Target, an IrrE N-terminal-like domain-containing protein: MKFVIRDLVKQLCKKYNTNNPYELADYLKINILNWDLHEEINGFYKYEKRNRFIVINNNLSPSMQRTVCAHELGHAILHTHANTPFLRKNTFFSVDKLEIEANTFAALLLIDDTTINLGDTKACIAYKNNIPVELLEFYTFY

Starting nanobody, numbered sequentially along the chain: QVQLVESGGGLVQPGRSLRLSCAASGYIESINLMAWYRQAPGKQRELVASIFEIGITVYADSVKGRFTISRDNGKNTVYLQMNSLKPEDTAVYYCNVNSRDYWGQGTQVTVSS

Predicted structure:
């Protein structure tokens, strides 16, 4: 599955000439909403009456909002008809298959492999790409 | 339960073509991903091709340029056009939906001179 997600992300970025999850959502006609959610909720993906919605917690830092957008975009593409309400703080620690796949999508989308130098730590790579270090657990080097 | 019925296999000479089809039926709430896998005797089942609801396709390196996956607009039927067949393509071919552990009986493809 990780090979399939990797090739999917490469094709999406090539087709639309961007890795920005907000721009990809727009091209794919996915609605992005910013709401004040409970602090325990980062965001969620919802499918309703043929419309796809990504809801992002407005109270997150800009970098975390971007990461949540990429994660929920993964659900919108990989799990289009599944409603995946996100009620926990610990998304990156889930063993759930759907959440692992969405985190894999987000990691492959957001991490620019041209920023990775020999000997870089996970923390250094996360800083360079403005992502949570936990997301690197889902990244696969090409 | 989901029912998967593969068809279109057969015995063909190297260089020839076959078209596989698979109908998915039963309790299918949604189909995001349809795929073809194959299993040769004594080997593990391997991915051949995948197609997403949004139309993006993924192929194993061994079949790129020779095989084409497609799906019906109704979204419950997937096809595999197999051109320029080689003896190493000999396997039982299975379709799959949403990467679930549901498998039909498959369809045998045998490429032999």
């Amino acid at each position: 599955m990780k090979f399939v997600i990797r090739d999917l992300v490469k094709q999406l970025c090539k087709k639309y000439n961007t890795n920005n999850p907000y721009e990809l959502a727009d091209y794919l006609k996915i609605n992005i909403l910013n709401w004040d959610l409970h602090e325990e909720i980062n965001g969620f993906y919802k499918y309703e009456k043929r419309n796809r919605f990504i809801v992002i917690n407005n109270n997150l830092s800009p970098s975390m909002q971007r990461t949540v957008c990429a994660h929920e975009l993964g659900h919108a593409i990989l799990h289009t008809h599944a409603n995946t309400p996100f009620l926990r703080k610990n998304t990156f620690f889930s063993v759930d298959k759907l959440e692992i796949e969405a985190n894999t999508f987000a990691a492959l989308l957001l991490i620019d492999d041209t920023t990775i130098n020999l000997g870089d730590t996970k923390a250094c790579i996360a800083y360079k790409n403005n992502i949570p270090v936990e997301l690197l657990e889902f990244y696969t080097f090409y | 339960q989901v029912q998967l019925v593969e068809s279109g296999g057969g015995l063909v000479q190297p260089g020839r073509s076959l078209r596989l089809s698979c109908a998915a039926s039963g309790y299918i709430e949604s189909i995001n991903l349809m795929a073809w896998y194959r299993q040769a005797p004594g080997k593990q089942r391997e991915l051949v091709a995948s197609i997403f609801e949004i139309g993006i396709t993924v192929y194993a390196d061994s079949v790129k340029g020779r095989f084409t996956i497609s799906r019906d607009n109704g979204k419950n039927t997937v096809y595999l056009q197999m051109n320029s067949l080689k003896p190493e393509d000999t396997a039982v071919y299975y379709c799959n939906v949403n990467s679930r552990d549901y498998w039909g009986q498959g369809t045998q493809v045998t490429v032999s001179s």

The structures and binding outcomes described here were all computed, and none was measured.

The first trial changed the binder's Leu33 to Pro in CDR1 and Thr57 to Ile in CDR2. The variant was predicted to bind better and became the parent. Leu33 had rested on the target's Met1, whereas proline just grazed its Leu78. Position 57 kept its backbone hydrogen bond to target Gln11. These contacts did not explain the gain.

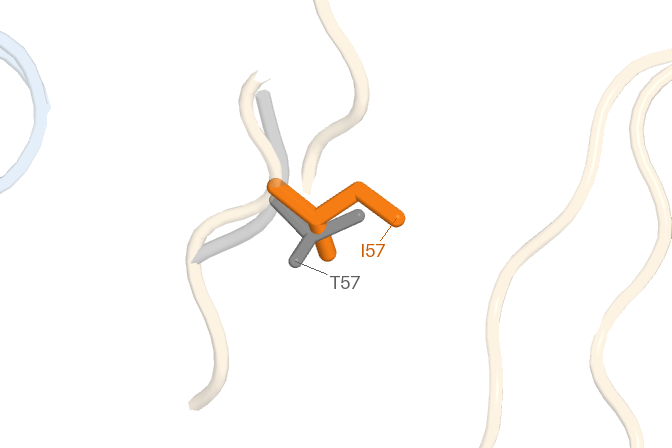
Thr57 to Ile, with the old side chain gray and the new one orange; target residues, blue in other close-ups, are too distant to appear. The close-ups each come from a single predicted structure, whose polar contacts are dashed; some don't hold up in repeat predictions, and the text doesn't count them.

Next, Asn32 to Phe in CDR1 was paired with Ile56 to Leu in CDR2, and a far weaker binder was expected. Asn32 had hydrogen-bonded to the target's Thr80 and Ile77 backbone, while Ile56 had fitted against its helical Leu8, Gln11 and Leu12. The variant could not be placed reliably, so either lost hydrogen bonds or altered branching may have been responsible.

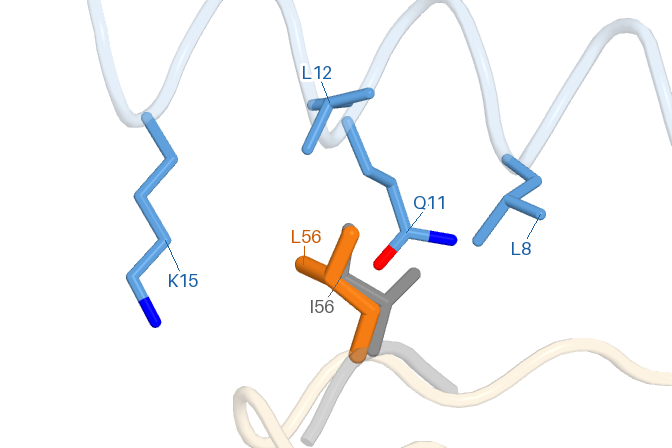
Ile56 to Leu beside target Leu8, Gln11, Leu12 and Lys15.

Ile54 to Tyr, alone in CDR2, was predicted to bind worse and was dropped. Isoleucine had skimmed several target residues, including Leu12 and Leu28, while tyrosine lay against the target's Arg52 and Thr80. The binder gained contacts elsewhere, but its Ile56 and Ile57 both lost hold of target Gln11, suggesting that accommodating the ring disturbed CDR2.

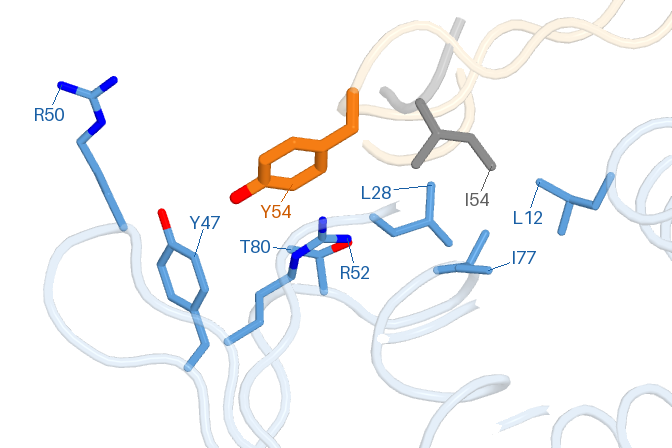
Ile54 to Tyr among target Leu12, Leu28, Arg52 and Thr80.

With Asn98 to Phe in CDR3, the design was expected to be a stronger binder, and it replaced the parent. Asparagine had met the target's Met1; phenylalanine reached its Val4 and Leu78, a nonpolar patch that probably suited a ring better than an amide. The binder's Asn32 lost its hydrogen bonds, but its Glu29 gained a salt bridge to target Arg50, and its Pro33 settled onto target Leu78.

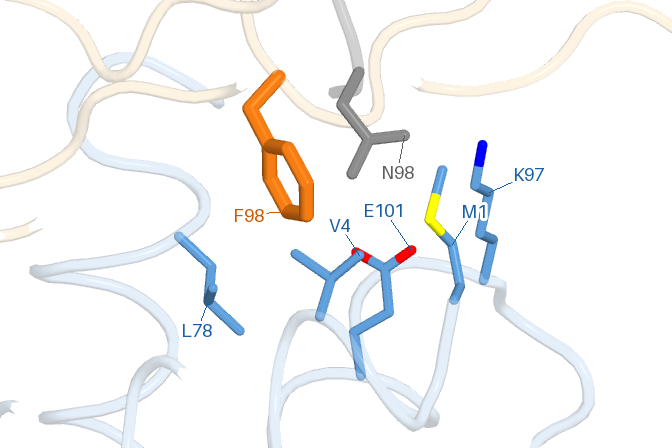
Asn98 to Phe near target Met1, Val4 and Leu78.

Asn32 to Phe and Ile54 to Tyr then returned together. The pair was predicted to bind better and was carried forward. Phe32, like the asparagine, only brushed the target's Thr80 and His81. Position 54 exchanged a backbone hydrogen bond to target Lys15 for packing against target Leu28 and a hydrogen bond to that residue's backbone. Neither substitution was isolated here, but tyrosine had found a different site than before, suggesting that its value depended on the surrounding sequence.

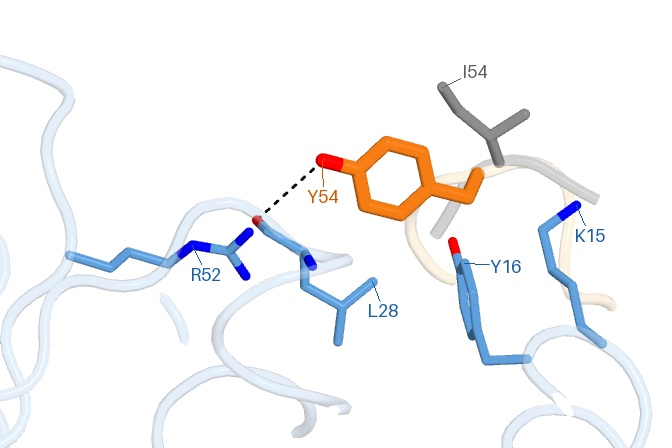
Ile54 to Tyr with target Lys15, Tyr16, Leu28 and Arg52.

Phe32 to His, with Ser50 to Ala in CDR2, yielded what was expected to be a stronger binder and the new parent. Where phenylalanine had made glancing contact, histidine lay against target His81 and hydrogen-bonded to it. Position 50 stayed at the fringe of target Val4. A ring able to hydrogen-bond plausibly suited this polar target loop, although alanine may also have contributed.

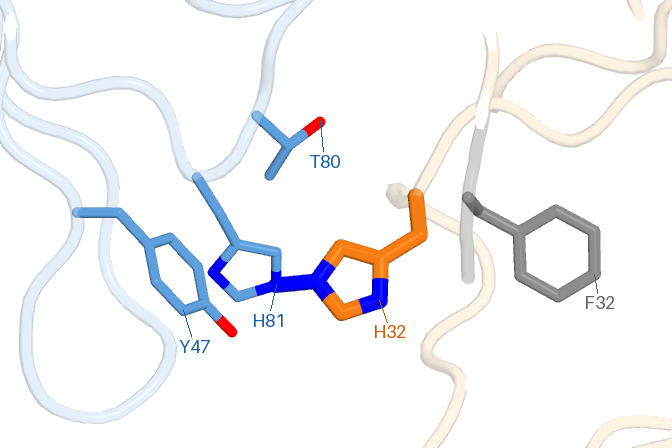
Phe32 to His beside target Tyr47, Thr80 and His81.

The seventh trial combined Phe52 to Asp in CDR2 with Phe98 to Lys and was predicted to bind far worse. Both rings had covered the target's Val4 and Leu78, with Phe52 also reaching its Leu8 and Phe98 its Met1. No dependable binding mode emerged, probably because charged groups are costly to bury against nonpolar side chains.

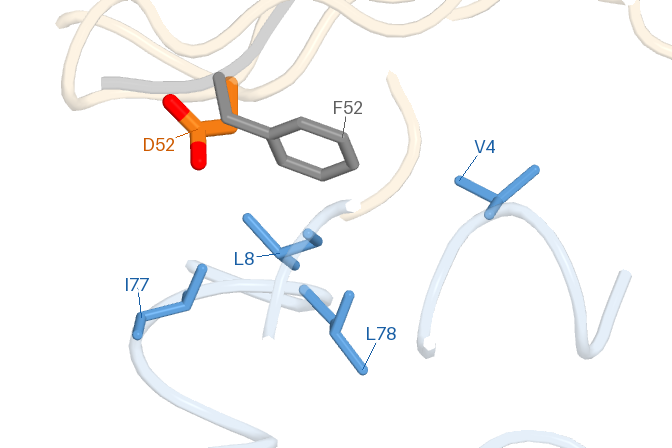
Phe52 to Asp, laid onto the parent's pose, with target Val4, Leu8, Ile77 and Leu78.

A much weaker binder was also expected from Phe52 to Val with Val58 to Lys, both in CDR2. Val58 had sat against the target's helical Phe3, Val4 and Asp7. The variant's placement was uncertain, but valine may have underfilled the space left by the ring, and lysine may have suited its largely nonpolar site poorly despite the nearby aspartate.

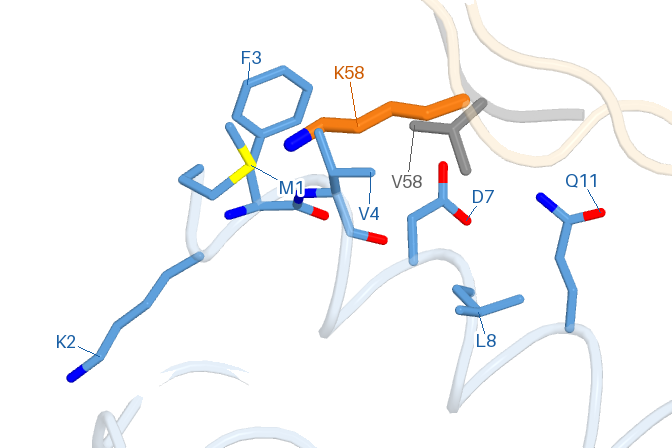
Val58 to Lys, superimposed on the parent's pose, near target Phe3, Val4 and Asp7.

Phe52 to Lys, together with Ser99 to Asp in CDR3, was predicted to bind far worse. Ser99 had hydrogen-bonded to target Glu101 and made a backbone hydrogen bond to target Lys97. Again no trustworthy complex was obtained. In the parent's arrangement, aspartate would have faced a like-charged glutamate and lysine the hydrophobic patch, so either could have hurt.

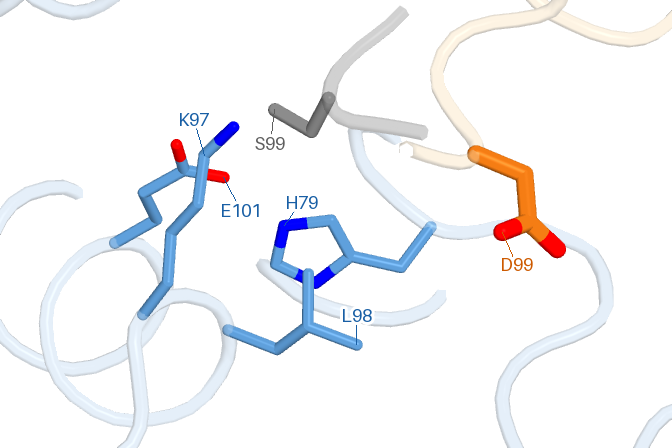
Ser99 to Asp, laid onto the parent's pose, with target His79, Lys97, Leu98 and Glu101.

Changing Glu29 to Val in CDR1 and Ser99 to Ala was expected to give a far weaker binder. Glutamate had formed a salt bridge with target Arg50 and a hydrogen bond with target Tyr47; valine found no lasting partner. Alanine lacked both of serine's hydrogen bonds, and the binder's Ile31 lost its hold on target Arg52 and Thr80. Losing polar contacts in two loops probably accounted for the decline.

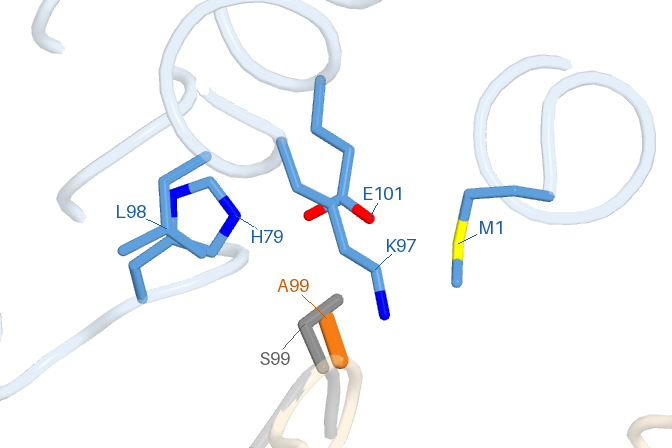
Ser99 to Ala near target His79, Lys97, Leu98 and Glu101.

Ser99 to Pro and Asp101 to Ser, both in CDR3, were together predicted to bind much worse. Proline leaned on target His79 without serine's hydrogen bonds, and the salt bridge from binder Asp101 to target Lys97 vanished. The binder's Phe52 also left target Val4, so the disturbance apparently spread to the hydrophobic patch.

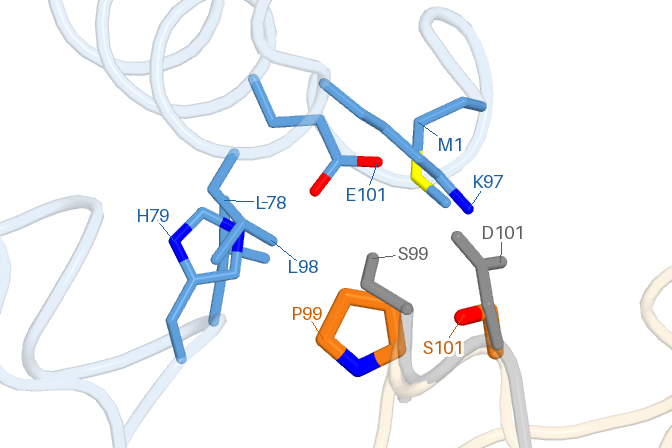
Ser99 to Pro and Asp101 to Ser with target His79, Lys97 and Glu101.

The twelfth trial changed Phe52 to Trp and Ile56 to Leu, and the result was expected to be a far weaker binder. The original side chains had both touched target Leu8, but the variant had no convincing bound arrangement. Since both replacements were hydrophobic, size or shape was the likely problem. Leu56 had now appeared in two heavy losses, though never alone.

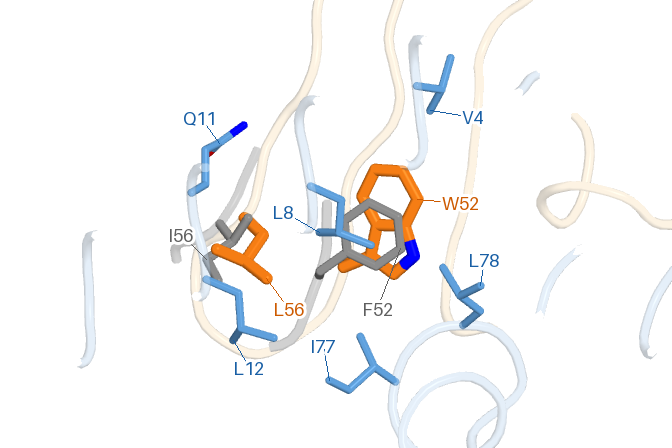
Phe52 to Trp and Ile56 to Leu among target Val4, Leu8, Gln11, Leu12 and Leu78.

Tyr27 to Glu in CDR1, combined with Ser99 to Trp, was predicted to bind far worse. Tyrosine had lain against target Arg50, yet glutamate made no stable contact despite its complementary charge. Tryptophan traded serine's hydrogen bonds for packing against the target's His79 and Ala82, which seemingly could not offset the losses.

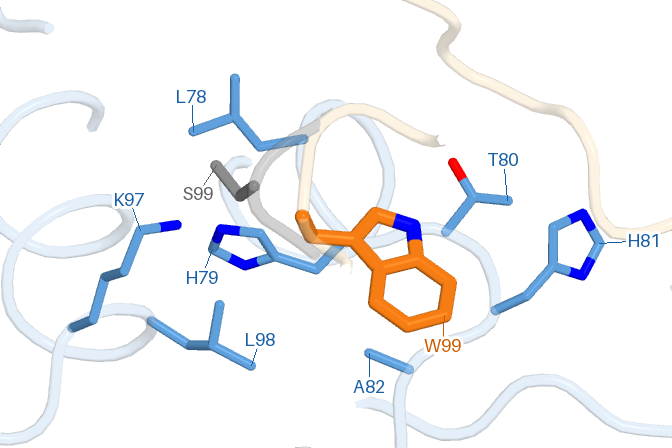
Ser99 to Trp beside target His79, Ala82 and Lys97.

Ser99 to Arg, made alone, was expected to produce a much weaker binder. In place of serine's hydrogen bonds, arginine formed a salt bridge with target Glu101 but brought its positive charge close to target Lys97. The binder's Pro33 and Phe52 both lost their packing against target Leu78. Repulsion and bulk likely outweighed the new ion pair.

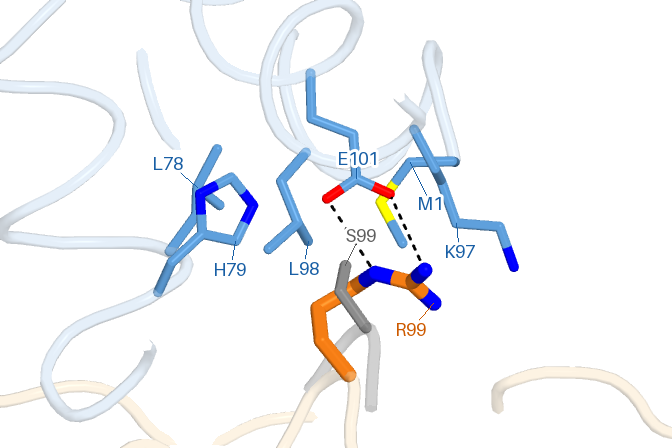
Ser99 to Arg with target Met1, His79, Lys97 and Glu101.

With Tyr59 to Phe in CDR2 and Phe98 to Ile, the design was predicted to bind worse. Position 59 remained marginal, near target Phe3. Isoleucine only grazed the target's Met1 and Leu78 and missed its Val4, all of which the ring had covered, and binder Ser99 lost its backbone hydrogen bond to target Lys97. Poorer filling at position 98 was a plausible cause, though it was not tested separately.

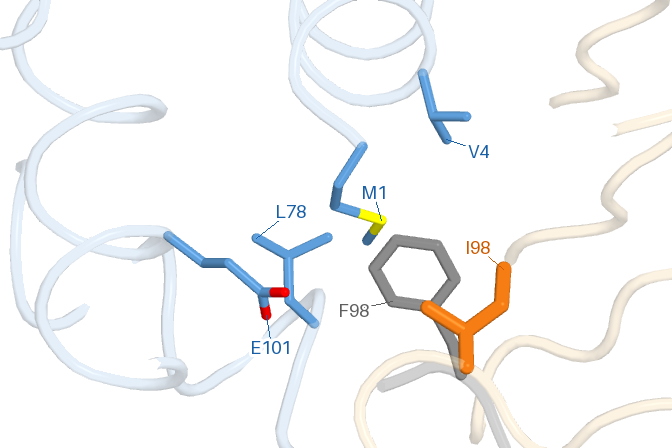
Phe98 to Ile near target Met1, Val4, Leu78 and Glu101.

The best design was therefore the parent established in the sixth trial, which was predicted to bind far better than the start, with a confidently modelled interface. Its net substitutions were Asn32 to His, Leu33 to Pro, Ser50 to Ala, Ile54 to Tyr, Thr57 to Ile and Asn98 to Phe.

Final nanobody: QVQLVESGGGLVQPGRSLRLSCAASGYIESIHPMAWYRQAPGKQRELVAAIFEYGIIVYADSVKGRFTISRDNGKNTVYLQMNSLKPEDTAVYYCNVFSRDYWGQGTQVTVSS

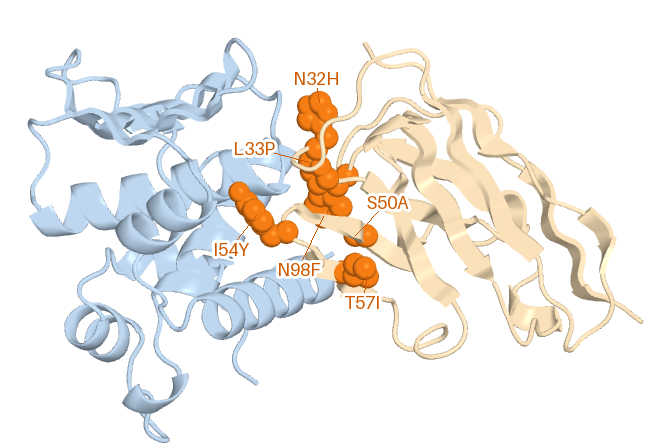
The final complex, with the target pale blue, the binder pale orange and side chains that differ from the start as orange spheres.

Overall, the predictions favored a binder that covered the target's Val4, Leu8 and Leu78 with phenylalanines at positions 52 and 98, supported by Pro33, Ile56 and Val58. Around this nonpolar center, they favored matched partners: binder Tyr27 and Glu29 for target Arg50, binder His32 for target His81, and binder Asp101 for target Lys97. Tyr54 belonged to the favored designs when it lay against target Leu28. Position 99 did best as a small, hydrogen-bonding serine beside target Lys97 and Glu101. The changes to avoid, judged mostly from paired substitutions, were charges in the hydrophobic center, altered size or branching there, removal of the flanking salt bridges, and replacement of Ser99.